Designing a nanobody against a Vibrio recombinase family protein

An isoleucine on one of the target's helices lies where all three binding loops of the starting nanobody meet. The target is a recombinase family protein from Vibrio, possibly a single domain of it. Every structure and binding outcome here comes from computation, not experiment.

Target sequence: MQYGYLVLDNDDGMQRQALEEYGCDEVIEGDSVALAVQKLEPGDLLIVWRMDKLANDVPGVKQVIDDVIQAGANVLSLNERFNSTTADIELLDKIMDTISFNGSDYS

Starting nanobody: QVQLVESGGGSVQAGGSLRLSCAASGYTSSIHGMAWFRQAPGKGDERVAVILILFRLTNYADSVKGRFTISQDNAKNTVYLQMNSLKPEDTALYYCASVSEESEGELSLNWGQGTQVTVSS

In silico complex, binder last:
């Protein structure tokens, strides 16, 4: 199934429009993506308008994506065209690793 | 190649605010992320704030959460660090970095020279 996830927020009208234009099978509304993740079965797709609707920061977003993949599902973010079935996860990780203190060459 | 220039540093009393700017020039369309770092005397470097431009995500060091905000002006290729409720321990050389994609999957890191922030009690 293709589940859209909508965070109840000031921009929920824009989120709803984007998810409707994509054509999700079901849209889950709430203040916690964990409820949407719990519904996921192998082969399902979780769809959001923007990456920041998954969580408030990079570690949170990474955790949600990892939980989705552990359920056998994948994530799509429409605005950034992020897709967890491609190299986008590796690119996100690589960007963060490149600007980490572990690679602290700053001169 | 990307060049980075920081500005906005200076001296301020504890509890005050400053806004740092990092202006990018050159091949700025290839920039995927930018970050602020700081180096205090006798301490190692600390990554203060990150903005993943490609993914519209931010991240902050625990020491600055709730006080510092990273933001971007896409029209000017400038990233800002708004620093509120400053403390003497925020005293450091603040410098920015950018991550650019040179070719598919090849990332390069560029650094600015830094701007000094001094917070007195």
């Amino acid at each position: 199934m293709q589940y859209g996830y909508l965070v109840l927020d000031n921009d929920d009208g824009m989120q709803r429009q984007a998810l409707e234009e994509y054509g999700c099978d079901e849209v889950i509304e709430g203040d916690s993506v964990a409820l949407a993740v719990q519904k996921l079965e192998p082969g399902d797709l979780l769809i959001v308008w923007r990456m920041d609707k998954l969580a408030n920061d990079v570690p949170g977003v990474k955790q949600v994506i990892d939980d989705v993949i552990q359920a056998g599902a994948n994530v799509l973010s429409l605005n950034e065209r992020f897709n967890s079935t491609t190299a986008d996860i590796e690119l996100l990780d690589k960007i963060m690793d490149t600007i980490s203190f572990n690679g602290s060459d700053y001169s | 190649q990307v060049q980075l220039v920081e500005s906005g540093g200076g001296s301020v009393q504890a509890g005050g605010s400053l806004r740092l700017s990092c202006a990018a020039s050159g091949y700025t369309s290839s920039i995927h992320g930018m970050a602020w770092f700081r180096q205090a005397p006798g301490k190692g470097d600390e990554r203060v704030a990150v903005i993943l431009i490609l993914f519209r995500l931010t991240n902050y060091a625990d020491s600055v959460k709730g006080r510092f905000t990273i933001s971007q002006d896409n029209a000017k290729n400038t990233v800002y660090l708004q620093m509120n409720s400053l403390k003497p321990e925020d005293t450091a050389l603040y410098y920015c970095a950018s991550v650019s994609e040179e070719s598919e999957g090849e990332l390069s890191l560029n650094w600015g020279q830094g701007t000094q922030v001094t917070v007195s009690s």

Numbering is sequential along each chain, with no antibody scheme. All mutations are in the binder, and each variant is built on and compared with the baseline, the best design so far.

What happens to predicted binding with p.Phe55Leu and p.Asn59Thr? It gets much weaker. In CDR2, binder Phe55 rests against target Phe82 and Leu92, while binder Asn59 only grazes the surface. The variant has no reliable pose, so lost aromatic packing is only a possible cause.

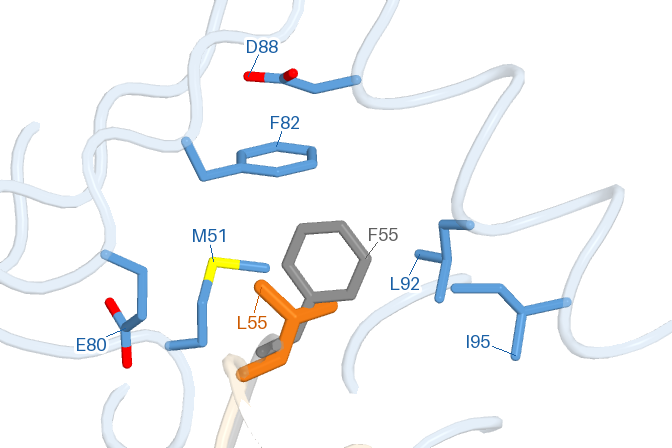
Binder p.Phe55Leu near target Phe82 and Leu92, with the old side chain gray, the new one orange and target residues blue. Each close-up shows one of several predicted models, with close polar atoms joined by dashes; the discussion ignores those that don't recur across predictions.

Would p.Arg56Lys with p.Gly105Glu be expected to raise or lower binding? Neither, so the baseline stays. In CDR2, lysine keeps the packing on target Glu80 but loses arginine's hydrogen bond to target Asn79 and its close approach to the like-charged target Arg50, changes that may cancel. In CDR3, glutamate preserves glycine's backbone hydrogen bond to target Lys94.

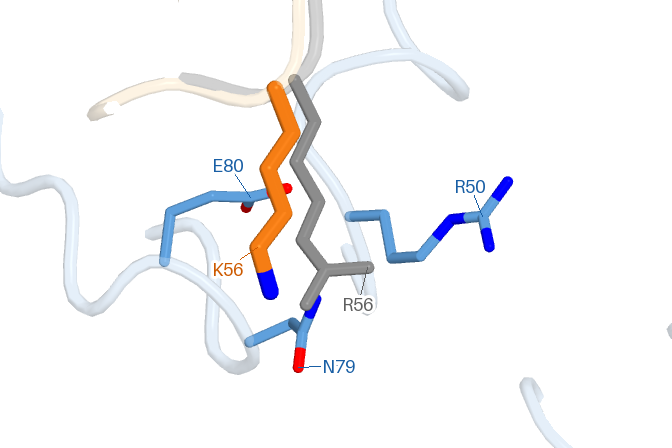
Binder p.Arg56Lys beside target Arg50, Asn79 and Glu80.

Is predicted binding lost with p.Leu52Glu and p.Gly105Met? Yes, it declines sharply, and no dependable pose emerges. Binder Leu52 in CDR2 lies against target Val58, Ile95 and Met96. Burying a charge among such hydrophobic groups is probably costly, although the methionine may contribute.

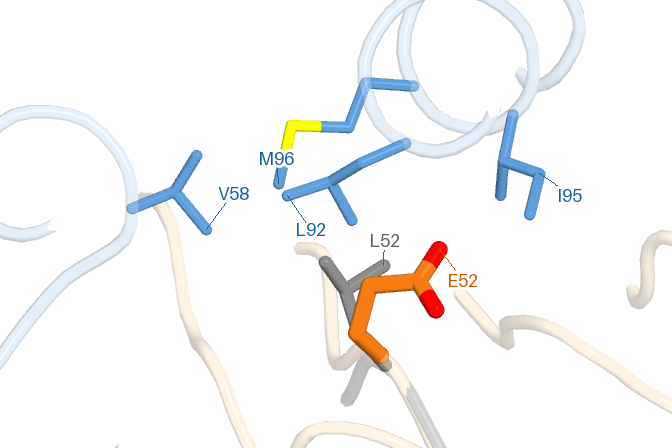
Binder p.Leu52Glu among target Val58, Ile95 and Met96.

How does modelled binding respond to p.Gly105Ser and p.Leu107Phe? It falls steeply, leaving the pose uncertain. Binder Leu107 in CDR3 packs against target Lys94 and Ile95, where a rigid ring may not fit. Since position 105 has accepted glutamate, the phenylalanine is the likelier cause.

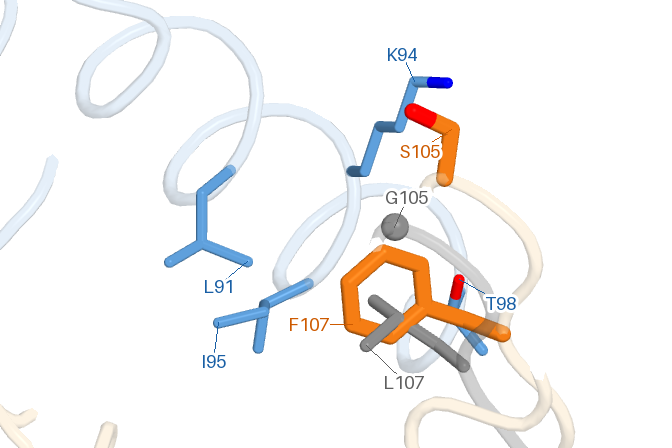
Binder p.Leu107Phe and p.Gly105Ser near target Lys94 and Ile95.

Should p.Asn59Thr with p.Leu109Arg raise or lower predicted binding? Raise it, and this variant becomes the baseline. Threonine, with its methyl group, packs on target Val58, which asparagine only brushed. In CDR3, the longer arginine keeps leucine's contact with target Thr98 and also reaches target Phe101. Binder Ala35 newly meets target Ile99. Either mutation could supply the gain.

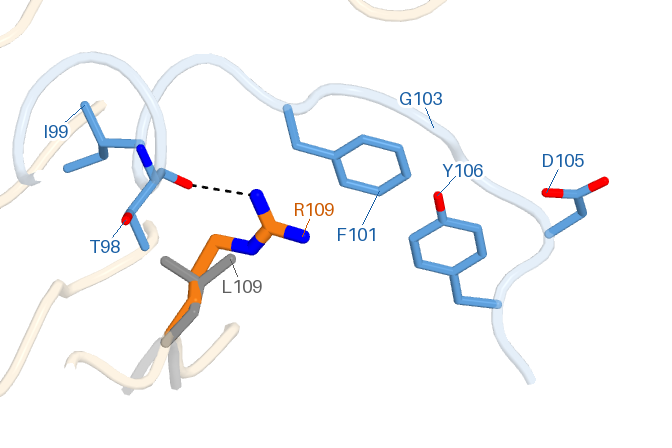
Binder p.Leu109Arg beside target Thr98 and Phe101.

Do p.Leu52Phe and p.Phe55Ile cost any predicted binding? Yes, a great deal, and the model finds no convincing pose. Binder Leu52 and Phe55 both contact target Leu92 in the baseline. Both replacements are hydrophobic, which suggests that shape also matters in this patch.

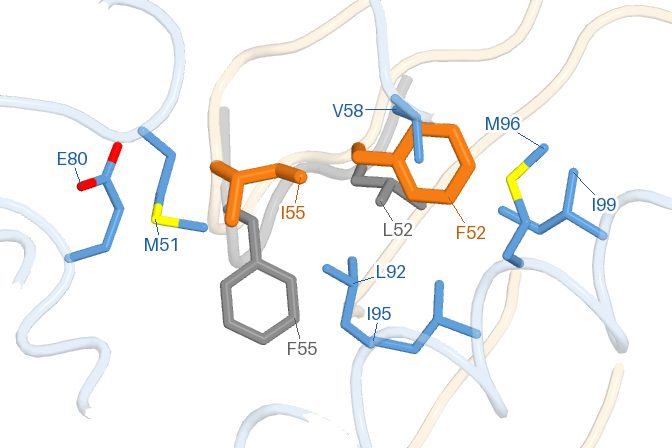
Binder p.Phe55Ile and p.Leu52Phe near target Val58, Leu92 and Ile95.

What becomes of computed binding with p.Met34Arg and p.Thr59Asn? It weakens greatly. In CDR1, methionine's faint touch on target Ile99 gives way to no stable contact, and restoring asparagine loosens the packing on target Val58. Position 34 usually faces a nanobody's core, so arginine might also disturb the fold.

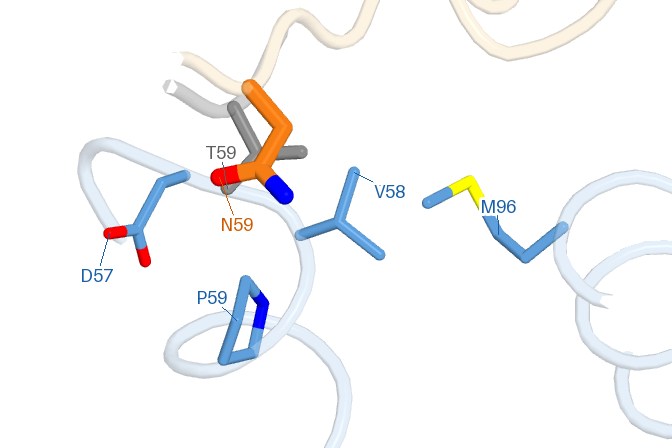
Binder p.Thr59Asn near target Val58, Pro59 and Met96.

Would p.Leu57Phe with p.Val99Pro be expected to strengthen or weaken binding? Weaken it severely, with no trustworthy pose. Binder Leu57 in CDR2 nestles among target Met51, Asp52, Val58 and Val61, and binder Val99 in CDR3 covers target Ile95, Thr98 and Ile99. A ring may crowd the first site, while proline may distort the loop at the second.

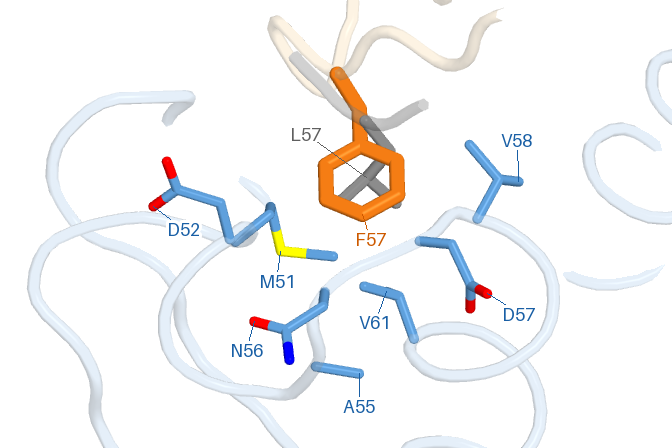
Binder p.Leu57Phe near target Met51, Asp52, Val58 and Val61.

Does modelled binding suffer with p.Leu54Met and p.Leu107Thr? Yes, heavily. In CDR2, methionine retains leucine's contact with target Leu91, which binder Glu101 now meets too. Threonine hydrogen-bonds to target Thr98 but no longer reaches target Ile95, and binder Leu52 leaves target Leu92. The new polar contact apparently cannot replace the hydrophobic ones.

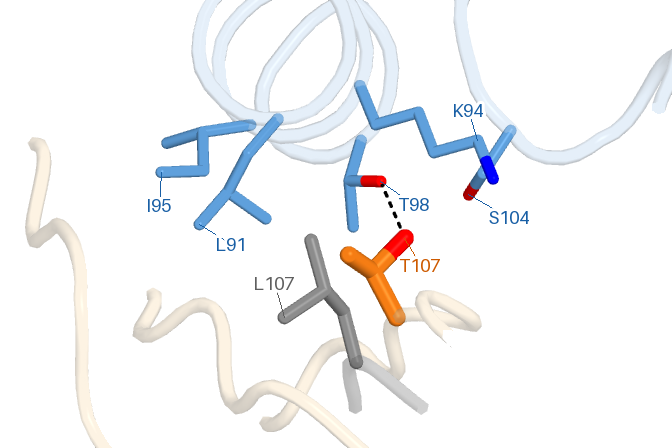
Binder p.Leu107Thr beside target Lys94, Ile95 and Thr98.

What happens to predicted binding with p.Arg56Pro and p.Arg109Ser? It drops sharply, and the pose is unresolved. Proline cannot reproduce arginine's hydrogen bond to target Asn79 and may bend CDR2. Serine is probably too short to span target Thr98 and Phe101.

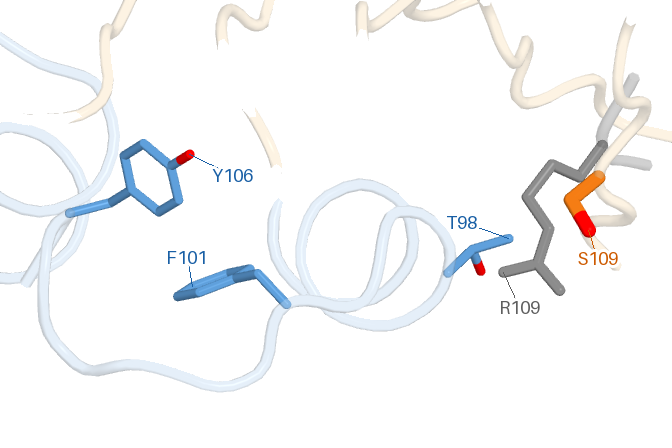
Binder p.Arg109Ser near target Thr98 and Phe101.

Are p.Phe55Leu and p.Thr59Ser expected to raise or lower binding? Lower it substantially. Serine still contacts target Val58, but the new leucine trades target Phe82 and Leu92 for Glu80. Binder Leu52 and Leu54 lose target Leu92 and Leu91, respectively. This thinner hydrophobic packing seems to outweigh a new contact between binder Arg47 and target Ser100, and binder Arg56's retreat from target Arg50.

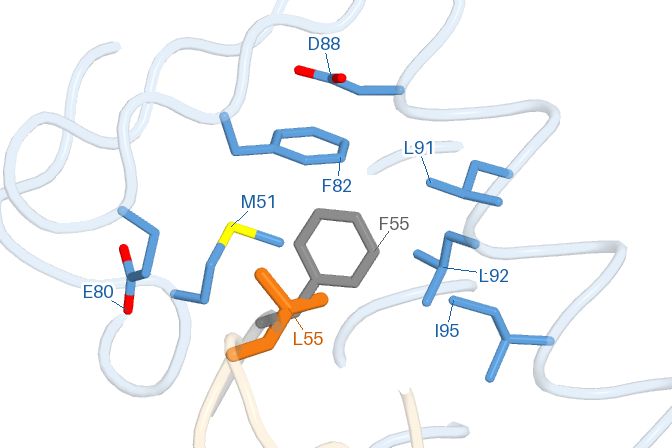
Binder p.Phe55Leu near target Glu80, Phe82 and Leu92.

Is predicted binding lost with p.Phe55Leu and p.Gly105Ser? Yes, much of it. The variant removes the ring lying on target Phe82 and Leu92 and alters the residue whose backbone bonds to target Lys94. With no credible pose, contacts cannot separate the two effects.

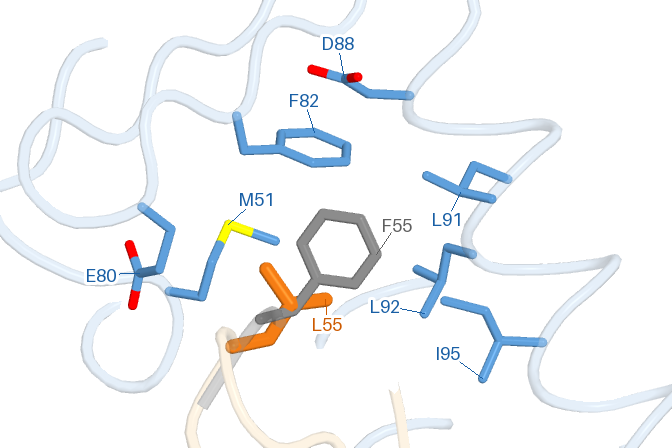
Binder p.Phe55Leu near target Met51, Phe82 and Leu92.

How does computed binding change with p.Gly33Val and p.Thr58Tyr? It gets far weaker. In CDR1, valine packs on target Ile95 and Ile99, where glycine made little contact. However, tyrosine loses threonine's backbone-to-backbone hydrogen bond with target Val58. Binder Ala35, Arg47 and Leu52 also lose contacts, suggesting that the added bulk unseats the interface.

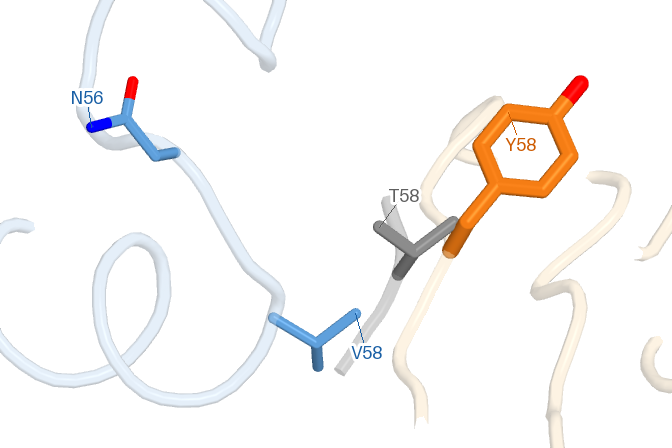
Binder p.Thr58Tyr near target Asn56 and Val58.

Would p.Leu57Ala with p.Arg109Tyr raise or lower modelled binding? Lower it by a wide margin, with no settled pose. Alanine probably leaves a gap where leucine meets target Met51, Val58 and Val61. Tyrosine may also lack arginine's flexible reach across target Thr98 and Phe101.

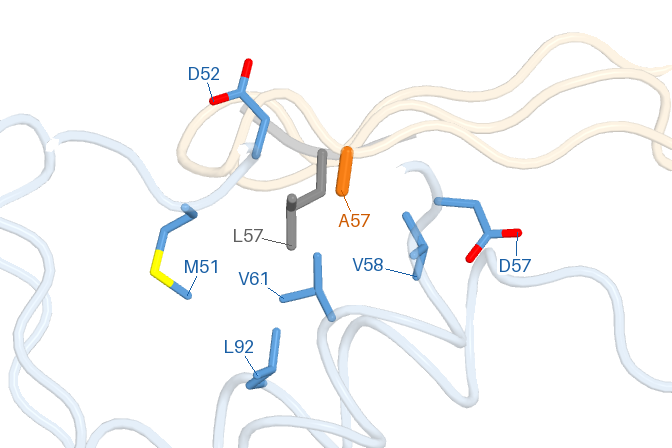
Binder p.Leu57Ala near target Met51, Val58 and Val61.

Does predicted binding decline with p.Leu54Arg and p.Phe55Leu? No, it improves, and both mutations enter the baseline. Arginine gives up leucine's packing on target Leu91 and lightly touches target Glu80 and Arg81. Binder Leu55 packs on target Met51, Glu80 and Phe82, dropping Leu92, while binder His32 takes over target Leu91. Since p.Phe55Leu fares badly with other partners, its value may depend on the neighboring arginine.

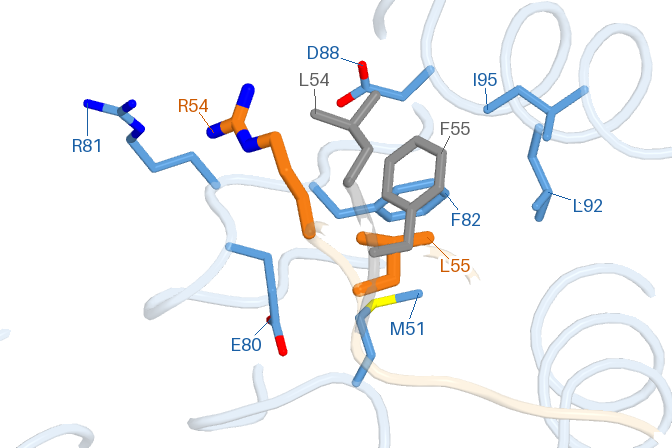
Binder p.Phe55Leu and p.Leu54Arg near target Met51, Glu80, Arg81 and Phe82.

What happens to modelled binding with p.Gly33Ala and p.Ser108Ile? It improves, and both are carried forward. Alanine just reaches target Ile95, where glycine has no stable contact. In CDR3, isoleucine only skims target Thr98, as serine does. These contacts do not explain the gain, though stiffer loops might.

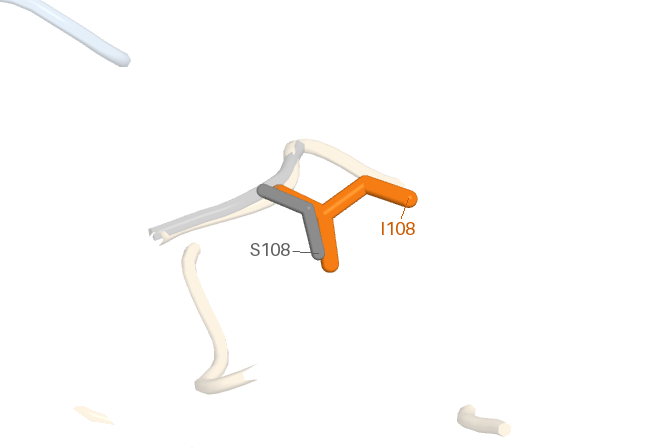
Binder p.Ser108Ile, with no target residue close enough to be drawn.

Should p.Ala33Leu with p.Val99Gln raise or lower predicted binding? Lower it greatly. Leucine only brushes target Ile95 and Ile99. Glutamine hydrogen-bonds to target Thr98 but gives up valine's packing on both isoleucines, probably a poor exchange. The pose shifts, and although binder Glu101 gains a salt bridge with target Lys94, binder framework residues lose target Ser100 and Phe101.

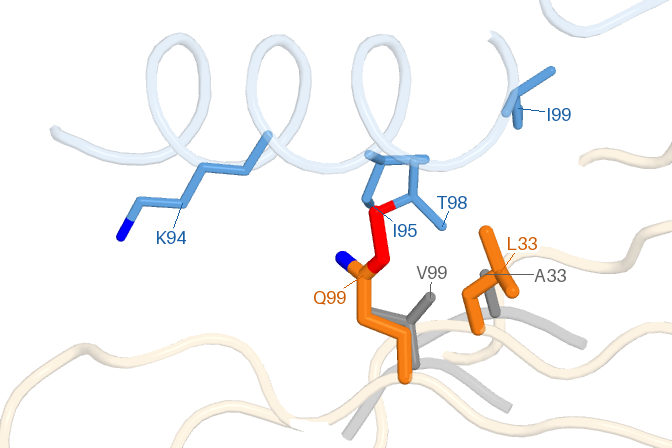
Binder p.Val99Gln and p.Ala33Leu near target Ile95, Thr98 and Ile99.

Is computed binding lost with p.Leu57Trp and p.Thr58Ser? Yes, it falls sharply, and no reliable pose remains. Tryptophan is probably too large for leucine's place among target Met51, Asp52 and Val61. Serine could in principle keep the backbone bond to target Val58, so it is the less likely cause.

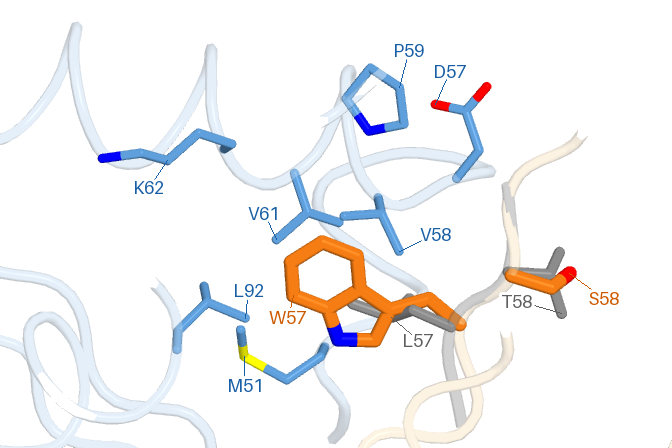
Binder p.Leu57Trp and p.Thr58Ser, laid onto the baseline's pose, near target Met51, Val58 and Val61.

The best design overall carries p.Gly33Ala, p.Leu54Arg, p.Phe55Leu, p.Asn59Thr, p.Ser108Ile and p.Leu109Arg. It is predicted to bind far better than the start, with a confidently modelled interface.

Final nanobody: QVQLVESGGGSVQAGGSLRLSCAASGYTSSIHAMAWFRQAPGKGDERVAVILIRLRLTTYADSVKGRFTISQDNAKNTVYLQMNSLKPEDTALYYCASVSEESEGELIRNWGQGTQVTVSS

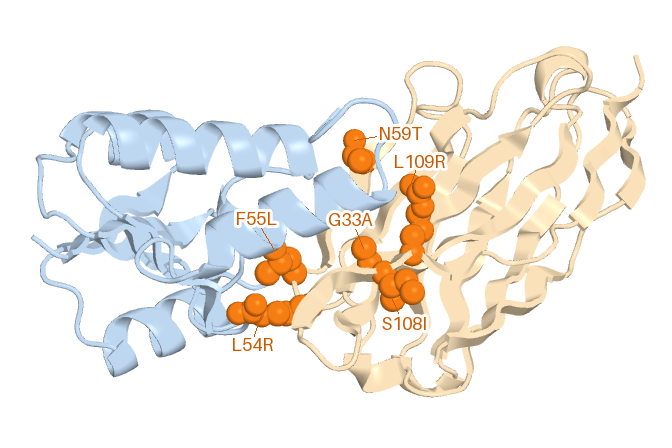
The final complex, with the target pale blue, the binder pale orange and side chains that differ from the start as orange spheres.

The predictions favor a hydrophobic center with polar edges, although paired mutations leave individual roles inferred. The target's Ile95 and Ile99 are covered by binder Val99 and Leu107, helped by His32, Phe37 and Val50. Around target Met51, Val58 and Val61, the models prefer leucines at binder positions 52 and 57, with binder Thr58 supplying a backbone hydrogen bond and Thr59 adding packing.

At the edges, long side chains that donate hydrogen bonds are favored. In the final model, binder Arg54 forms a salt bridge with target Asp88, and binder Arg56 forms one with target Glu80. Binder Arg109 bonds to the backbone of target Thr98, and binder Arg47 to target Ser100. Binder Leu55, against target Phe82, is favored only alongside Arg54.

The predictions argue against rings at binder positions 52, 57, 58 and 107, polar replacements at 52, 99 and 107, shrinking Leu57, and introducing proline at 56 or 99. At binder position 33, they favor nothing larger than alanine.